# An 81-residue minibinder against antibiotic biosynthesis monooxygenase

The starting design is a helical minibinder that lays its third and fifth helices against an antibiotic biosynthesis monooxygenase.

Starting design: MREEEFRELLRSAEKIMEILRREGFRGFMLAFQQAGNDYDDFTEEDARAVRAASESLPPAQREALQRLARAALRRARELRQ

Target sequence: MSSSSSIEAEAIDHADRSGEPVREAVVAGDARARTVVLTGKLRCADEEQAARVRTHLPRHIELSRAEPGCLSFEVTVTSDPLVWRVEETFVDEAAFAAHQERVAASLWGRQTQGIERSYEIR

Co-folded model of the target and the binder:
Amino acid sequence: MSSSSSIEAEAIDHADRSGEPVREAVVAGDARARTVVLTGKLRCADEEQAARVRTHLPRHIELSRAEPGCLSFEVTVTSDPLVWRVEETFVDEAAFAAHQERVAASLWGRQTQGIERSYEIR
Amino acid sequence: MREEEFRELLRSAEKIMEILRREGFRGFMLAFQQAGNDYDDFTEEDARAVRAASESLPPAQREALQRLARAALRRARELRQ
């Protein structure tokens, strides 16, 4: 039974040098300022691509959610059966890069090569 | 940034640093990811350029960029085997 809120980072001010802001401008949003949010669409060109997504997506989601820095990972089909909505959140840029490294070597990465991706990152 | 434009720029640390300045670190990561499923022409020279450009970044960003370069190079070597 494990529960952790690893996105609650604390900002620490070691010394008050008088006039230097103590990171207070970002304390409440510090974890959000470091988090990586990727959103967008995975757009299959035909049924062959969509079948590969359907086959390999469950394992991809499972493995992604198991990554230490993955905060959320949602990939769901839209009303268009060739198109999936993608929403992924990672604790920081290193966690996102580790995810990308794993995906590049993964069966998911190989089986979905060439499928159009229209993403934004925040 | 478009995939073809991005690939042309990976040959030079100077050009990579210019993209980082213009698009920000996260914009560069997104371009890298969008190109990443098709890294068949990524070379050791490209990886060297990325690593050189990363030296000017904060530690977390440097590590992230170096991971991306390793992943791309490993994928490209696998395809060339």

On binder helix 3, Arg26, Met29, Leu30 and Gln33 span a target helix and the strands beside it. Binder helix 5 runs along the target's helical surface, making salt bridges to target Glu101 and Arg110.

All structures here are predicted, and each outcome comes from comparing computed interfaces, with nothing measured. Every step makes substitutions in the current lead, the best binder design so far.

## Helices 3 and 5 across the binding face

Step 1 is p.Arg26Asn/p.Leu68Arg. Binder Arg26 forms a salt bridge with target Glu93 and hydrogen-bonds to the target backbone at Ala33, Arg34, Thr35 and Arg122, while binder Leu68 rests on target Ala97 and Gln100. The change seems to hurt predicted binding badly, leaving no reliable placement. Asparagine probably lacks the reach, and a charge may suit position 68 poorly, but the effects cannot be separated.

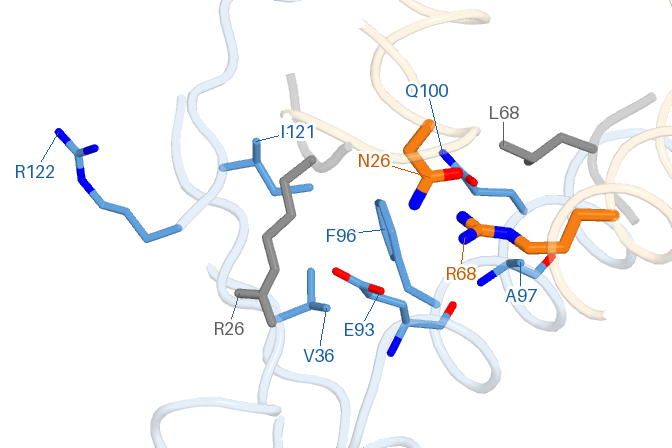
Binder p.Arg26Asn/p.Leu68Arg overlaid on the lead's pose, with old side chains gray, new ones orange and target residues, including Glu93, Ala97 and Gln100, blue. In every panel, a dashed line is a polar contact in that particular model; the discussion ignores those that don't recur across predictions.

Step 2 is p.Glu14Gln/p.Arg26Glu/p.Gln33Tyr/p.Gln61Pro. Besides the Arg26 network, it involves the hydrogen bonds from Gln33 to target Gln100 and from Gln61 to target Glu93; Glu14 has no lasting contact. Swap these in and the binder ends up far weaker in prediction, with no dependable pose. Repulsion between the new glutamate and target Glu93 is one possible cause.

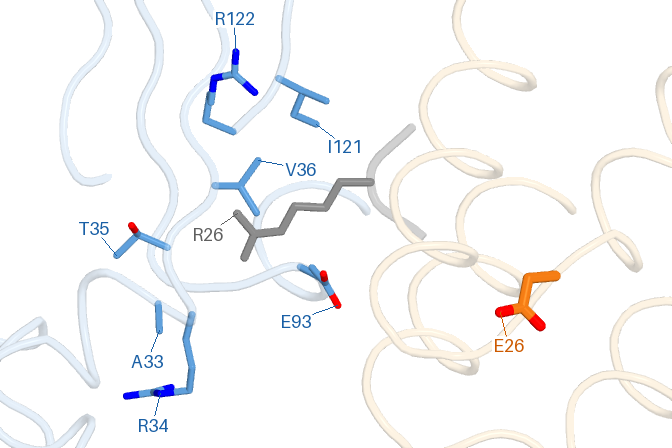
Binder p.Arg26Glu overlaid near target Arg34, Glu93 and Arg122.

Step 3, p.Ala71Leu, enlarges a helix 5 residue that sits against target Glu101. Versus the current lead: predicted to be much weaker. The new contacts are uncertain, but there may be room for little more than a methyl group where these helices meet.

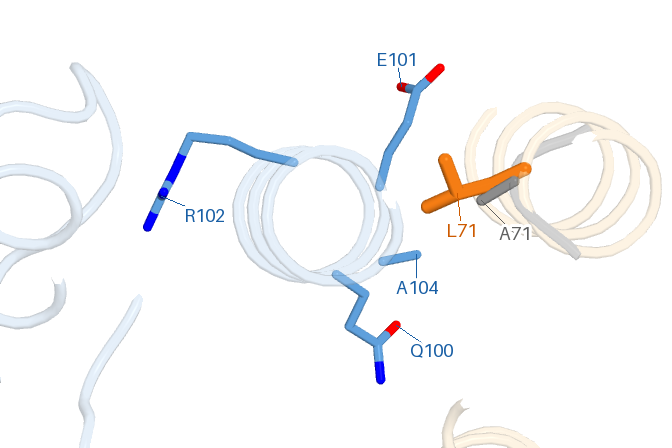
Binder p.Ala71Leu overlaid near target Gln100, Glu101 and Ala104.

Step 4 is p.Met29Tyr/p.Asn37Glu/p.Arg74Lys/p.Arg75Thr. Met29 lies on target Glu93, Phe96 and Ala97, and Asn37 only grazes the surface. Binder Arg74 pairs with target Glu101, and Arg75 hydrogen-bonds to the target's Gln113 and Ala104 backbone. The computed call: far worse, with no settled pose. A rigid ring at 29 or lost reach at 75 could each contribute.

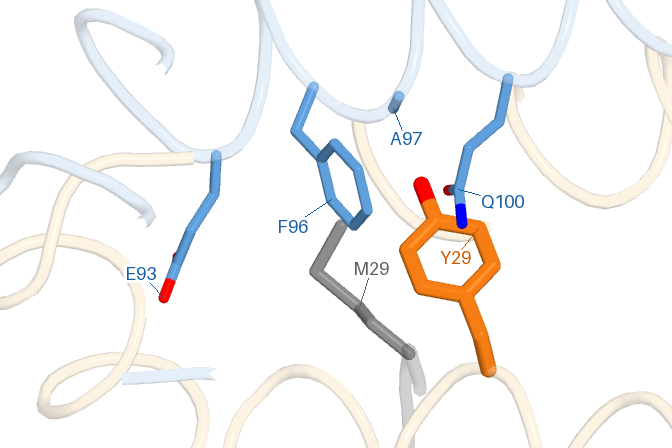
Binder p.Met29Tyr overlaid near target Glu93, Phe96 and Ala97.

Step 5 is p.Arg26Tyr/p.Leu30Phe/p.Gln34Ile/p.Leu68Pro. Along with Arg26 and Leu68, it replaces Leu30, which covers the target strand from Tyr119 to Ile121, and Gln34, which brushes target Arg117 and Tyr119. The variant looks like a far worse predicted binder than the current lead and cannot be placed reliably. Among other possibilities, proline may distort helix 5.

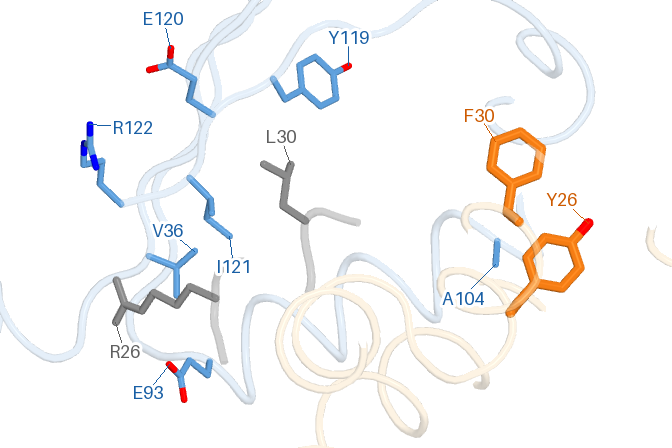
Binder p.Arg26Tyr/p.Leu30Phe overlaid near target Glu93, Tyr119 and Ile121.

Step 6, p.Arg26Tyr/p.Gln34His/p.Arg67Tyr/p.Glu78Asp, revisits positions 26 and 34 and alters the salt bridges from Arg67 to target Glu101 and from Glu78 to target Arg110. The change seems to hurt modelled binding greatly. No clear pose emerges, though lost charge pairing is a plausible cause.

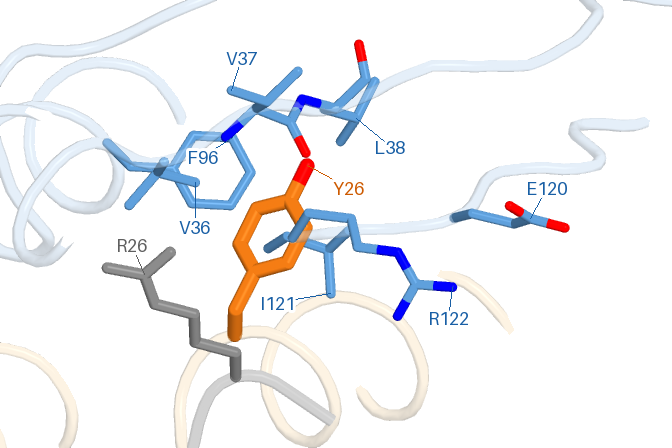
Binder p.Arg26Tyr overlaid near target Val36, Phe96 and Ile121.

Step 7, p.Leu30Tyr/p.Arg67Tyr, puts rings where Leu30 meets the target strand and Arg67 meets target Ala98 and Glu101. With these swapped in, the binder is expected to be much weaker, and its position is unresolved. Crowding at the strand or the missing salt bridge could explain this.

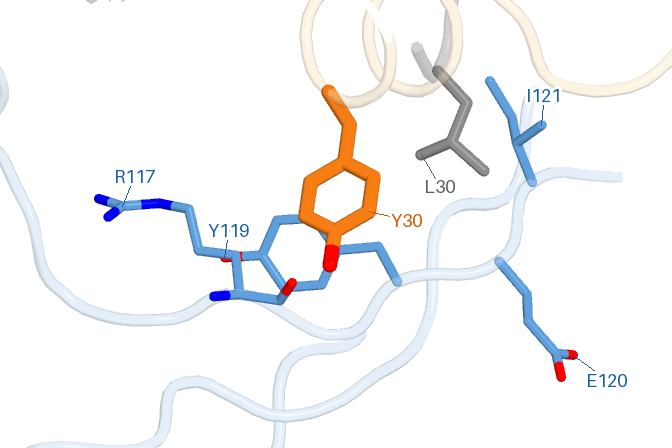
Binder p.Leu30Tyr overlaid near target Tyr119, Glu120 and Ile121.

Step 8, p.Arg75Ile, changes only the arginine that reaches target Ala104 and Gln113. Against the current lead: far weaker in prediction, without a trustworthy pose. Isoleucine's side chain cannot donate hydrogen bonds, which suggests that this end of helix 5 needs a long polar residue.

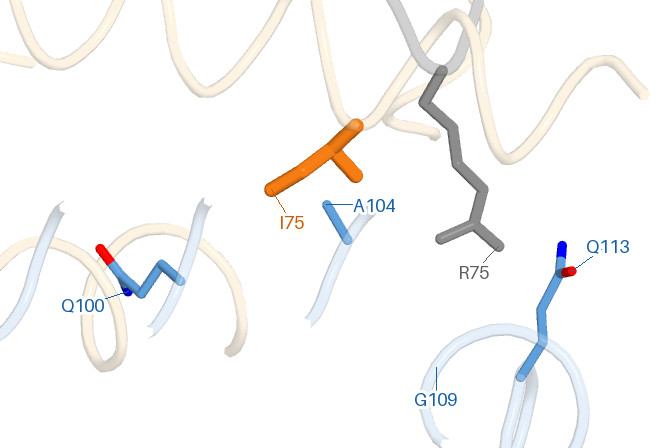
Binder p.Arg75Ile overlaid near target Ala104, Gly109 and Gln113.

Step 9 is p.Glu23Ala/p.Phe25Trp/p.Gln61Arg/p.Ala71Glu. Glu23 has no regular target partner, Phe25 and Gln61 meet target Glu93, and Ala71 faces target Glu101. The predicted call: much worse, with the binding arrangement unclear. Glutamate at 71 would bring bulk and like charge toward target Glu101, though the other substitutions may matter too.

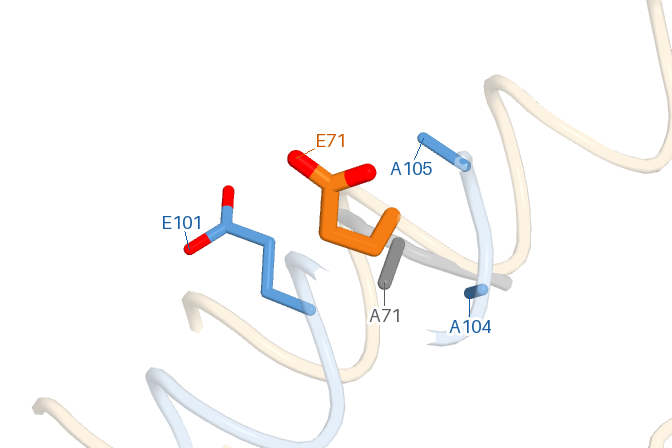
Binder p.Ala71Glu overlaid near target Glu101, Ala104 and Ala105.

Step 10, p.Arg26Tyr/p.Leu30Tyr/p.Gln33Met/p.Arg75Phe, replaces the backbone-binding arginines, the leucine on the target strand, and Gln33, which touches target Phe96, Gln100 and Tyr119. As modelled, the variant looks like a far worse binder than the current lead and finds no convincing pose. The combined loss of hydrogen bonds may be responsible.

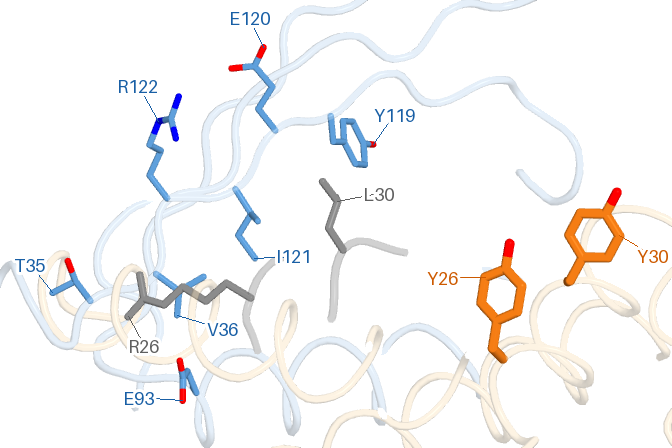
Binder p.Arg26Tyr/p.Leu30Tyr overlaid near target Val36, Glu93 and Tyr119.

## Around target Glu93

Step 11, p.Arg26Asp, reverses the charge of the residue paired with target Glu93. The change seems to hurt predicted binding severely, and no contacts can be assigned. Aspartate is probably too short for the site, cannot donate to backbone carbonyls, and would face another acid.

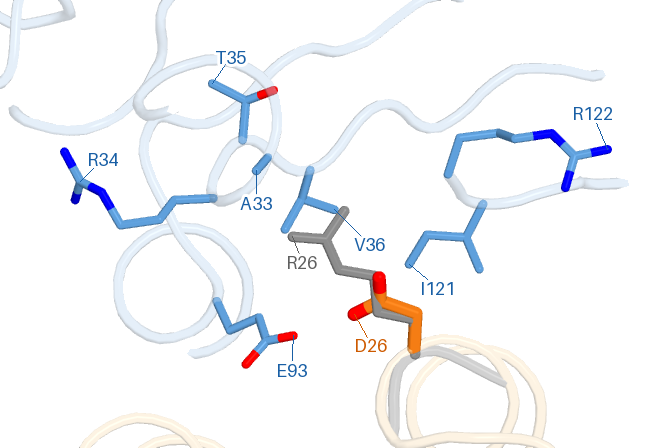
Binder p.Arg26Asp overlaid near target Thr35, Glu93 and Arg122.

Step 12 isolates p.Arg26Tyr, where the arginine also lies against target Val36 and Ile121. Swap in tyrosine and the binder ends up far weaker by prediction, with no secure placement. Bulk apparently cannot replace arginine's charge and hydrogen bonds. This substitution could account for steps 5, 6 and 10 by itself, so they say little about its companions.

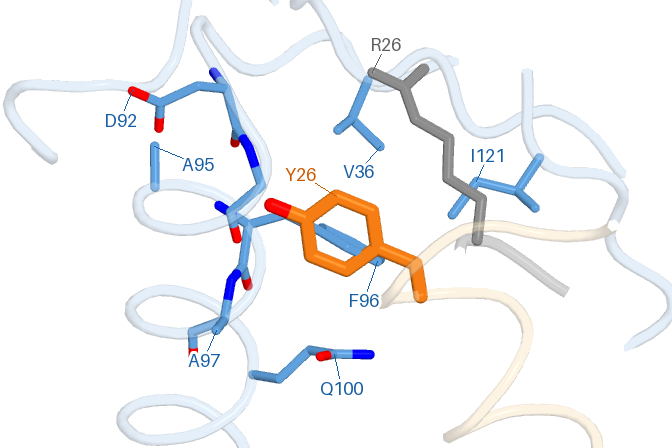
Binder p.Arg26Tyr overlaid near target Val36, Glu93 and Phe96.

Step 13, p.Gln61Tyr, replaces the helix 5 amide that hydrogen-bonds to target Glu93. Versus the current lead: computed to be much weaker, with an uncertain pose. A stiff ring may be unable to position a donor as glutamine does.

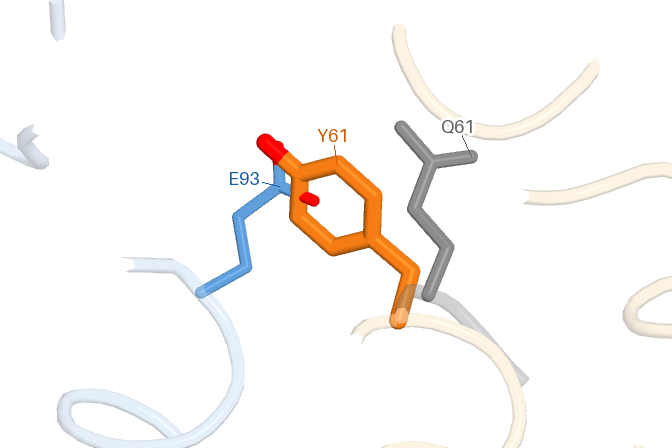
Binder p.Gln61Tyr overlaid near target Glu93.

## The end of helix 3 and the adjoining loop

Step 14, p.Gln34Phe, alters a residue in light contact with target Arg117 and Tyr119. The modelled call: far worse, with no well-defined pose. Such slight contacts do not explain so large a drop, although a polar side chain may suit this stretch of strand better.

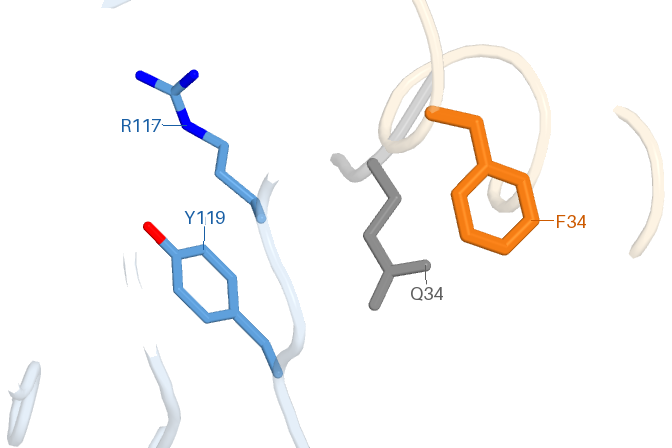
Binder p.Gln34Phe overlaid near target Arg117 and Tyr119.

Step 15, p.Asp38Asn, neutralizes a loop residue that skims target Gln113. The variant looks like a better predicted binder than the current lead and takes its place. Asn38 has no persistent target contact, so the reason is unclear; removing the charge may help the loop settle.

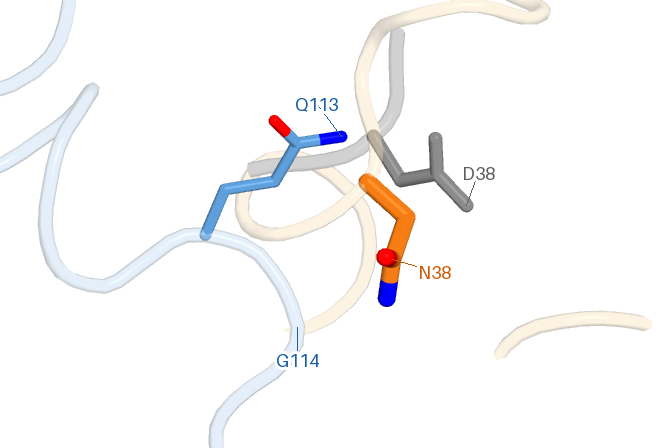
Binder p.Asp38Asn with target Gln113 and Gly114.

## Helix 3 and the surrounding scaffold

Step 16 is p.Arg26Lys/p.Met29Arg. Arg26 holds its network around target Glu93, while Met29 lies on target Phe96 and Ala97 and bonds through its backbone to target Gln100. The change seems to hurt computed binding sharply, leaving the pose in doubt. Lysine keeps the charge but may miss the backbone hydrogen bonds, and arginine may suit the nonpolar patch poorly; neither is tested alone.

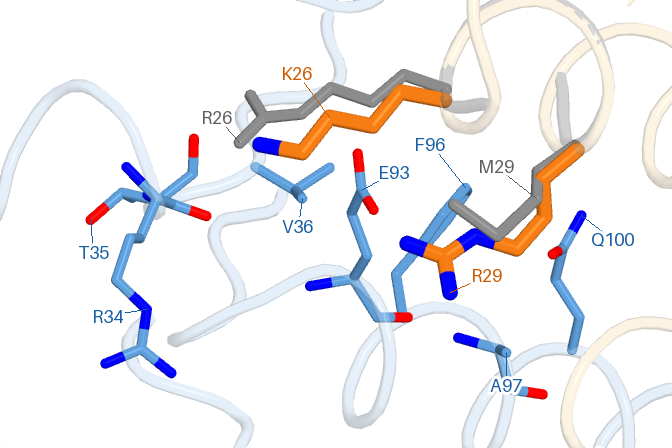
Binder p.Arg26Lys/p.Met29Arg overlaid near target Glu93, Phe96 and Gln100.

Step 17 is p.Ile19Phe/p.Phe25Val. Ile19, in helix 2, has no stable target contact, and Phe25, in helix 3, leans on target Glu93. Swap in the pair and the binder ends up far stronger in prediction, becoming the current lead. Phe19 stays off the interface, Val25 only grazes target Glu93, and binder Arg75 regains the hydrogen bond to target Gln113 seen at the start. Redistributing bulk may seat the helices better, but neither substitution can be credited alone.

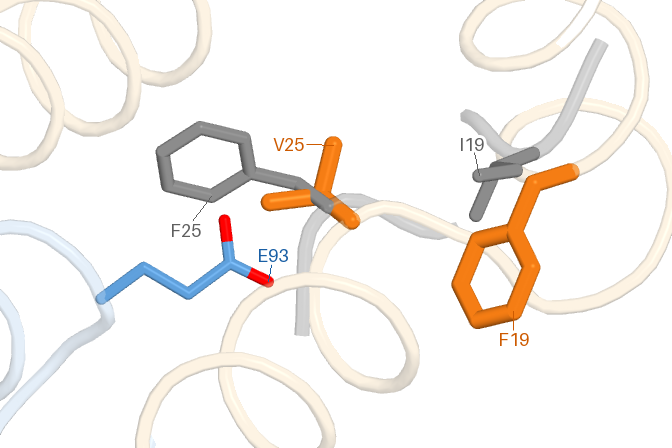
Binder p.Ile19Phe/p.Phe25Val with target Glu93.

Step 18, p.Asp46Glu, lengthens a helix 4 residue with no consistent target contact. Against the current lead: predicted to be far weaker, so Asp46 stays. Glu46 does not engage the target either, while binder Arg75 loses its packing against the like-charged target Arg110. These contacts offer no clear explanation.

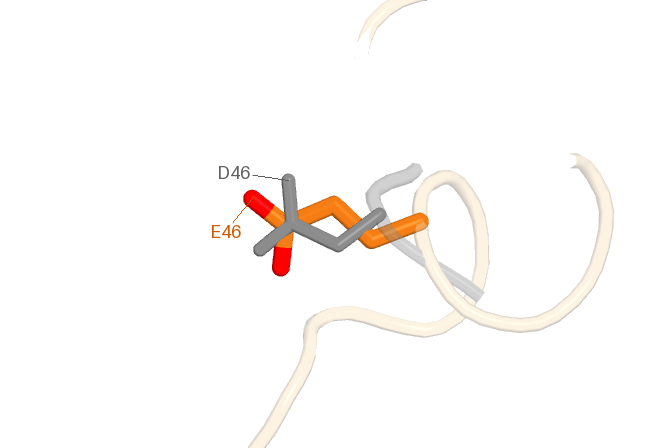
Binder p.Asp46Glu, with no target residue close enough to draw.

Step 19, p.Met1Asp/p.Ala13Pro/p.Glu45Ala/p.Ala60Glu, changes the N-terminus and helices 2, 4 and 5, all at positions without sustained target contact. The predicted call: better, and all four are kept. The new residues make no steady contacts themselves. Elsewhere, binder Phe32 now meets target Gln100, binder Gly36 bonds backbone to backbone with target Gly114, and binder Gln34 moves its hydrogen bond from the backbone of target Arg117 to that of Tyr119. This suggests a small reseating of helix 3 that cannot be traced to any one substitution.

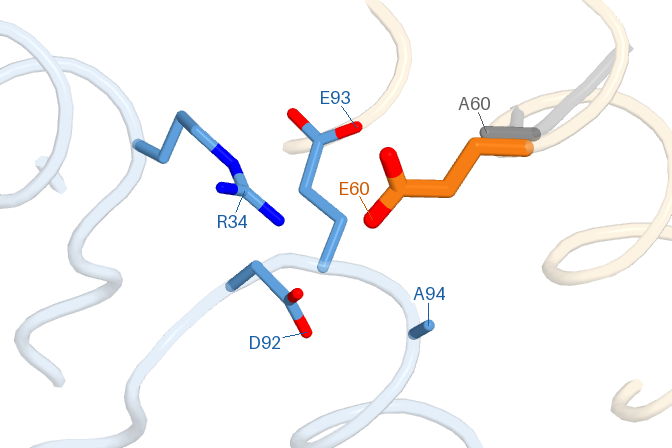
Binder p.Ala60Glu with target Arg34, Asp92, Glu93 and Ala94.

## The whole interface

The best design carries p.Met1Asp/p.Ala13Pro/p.Ile19Phe/p.Phe25Val/p.Asp38Asn/p.Glu45Ala/p.Ala60Glu. Its interface is confidently modelled, and it is predicted to bind far better than the start.

Final design: DREEEFRELLRSPEKIMEFLRREGVRGFMLAFQQAGNNYDDFTEADARAVRAASESLPPEQREALQRLARAALRRARELRQ

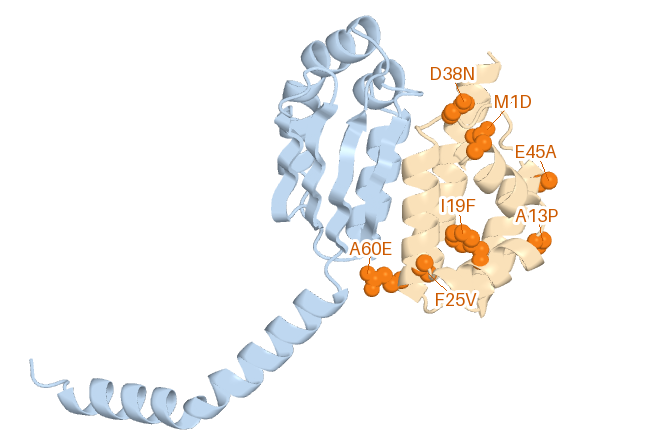
The final complex, with the target pale blue, the binder pale orange and side chains that differ from the start as orange spheres.

The predictions favor arginine at binder position 26, where it can pair with target Glu93 and donate hydrogen bonds to the nearby backbone. Single substitutions also support glutamine at 34 and 61, a small residue at 71 and a long hydrogen-bond donor at 75. The favored binder keeps nonpolar Met29, Leu30 and Leu68 for packing, Gln33 for bonding to target Gln100, and Arg67 and Arg70 opposite target Glu101, although none of these is tested alone.

The predictions argue against an acid or tyrosine at binder position 26, aromatic rings at 34 and 61, added bulk at 71, a nonpolar residue at 75, and even the conservative glutamate at 46. The computed gains come from the rim and scaffold, with the central contact residues left in place.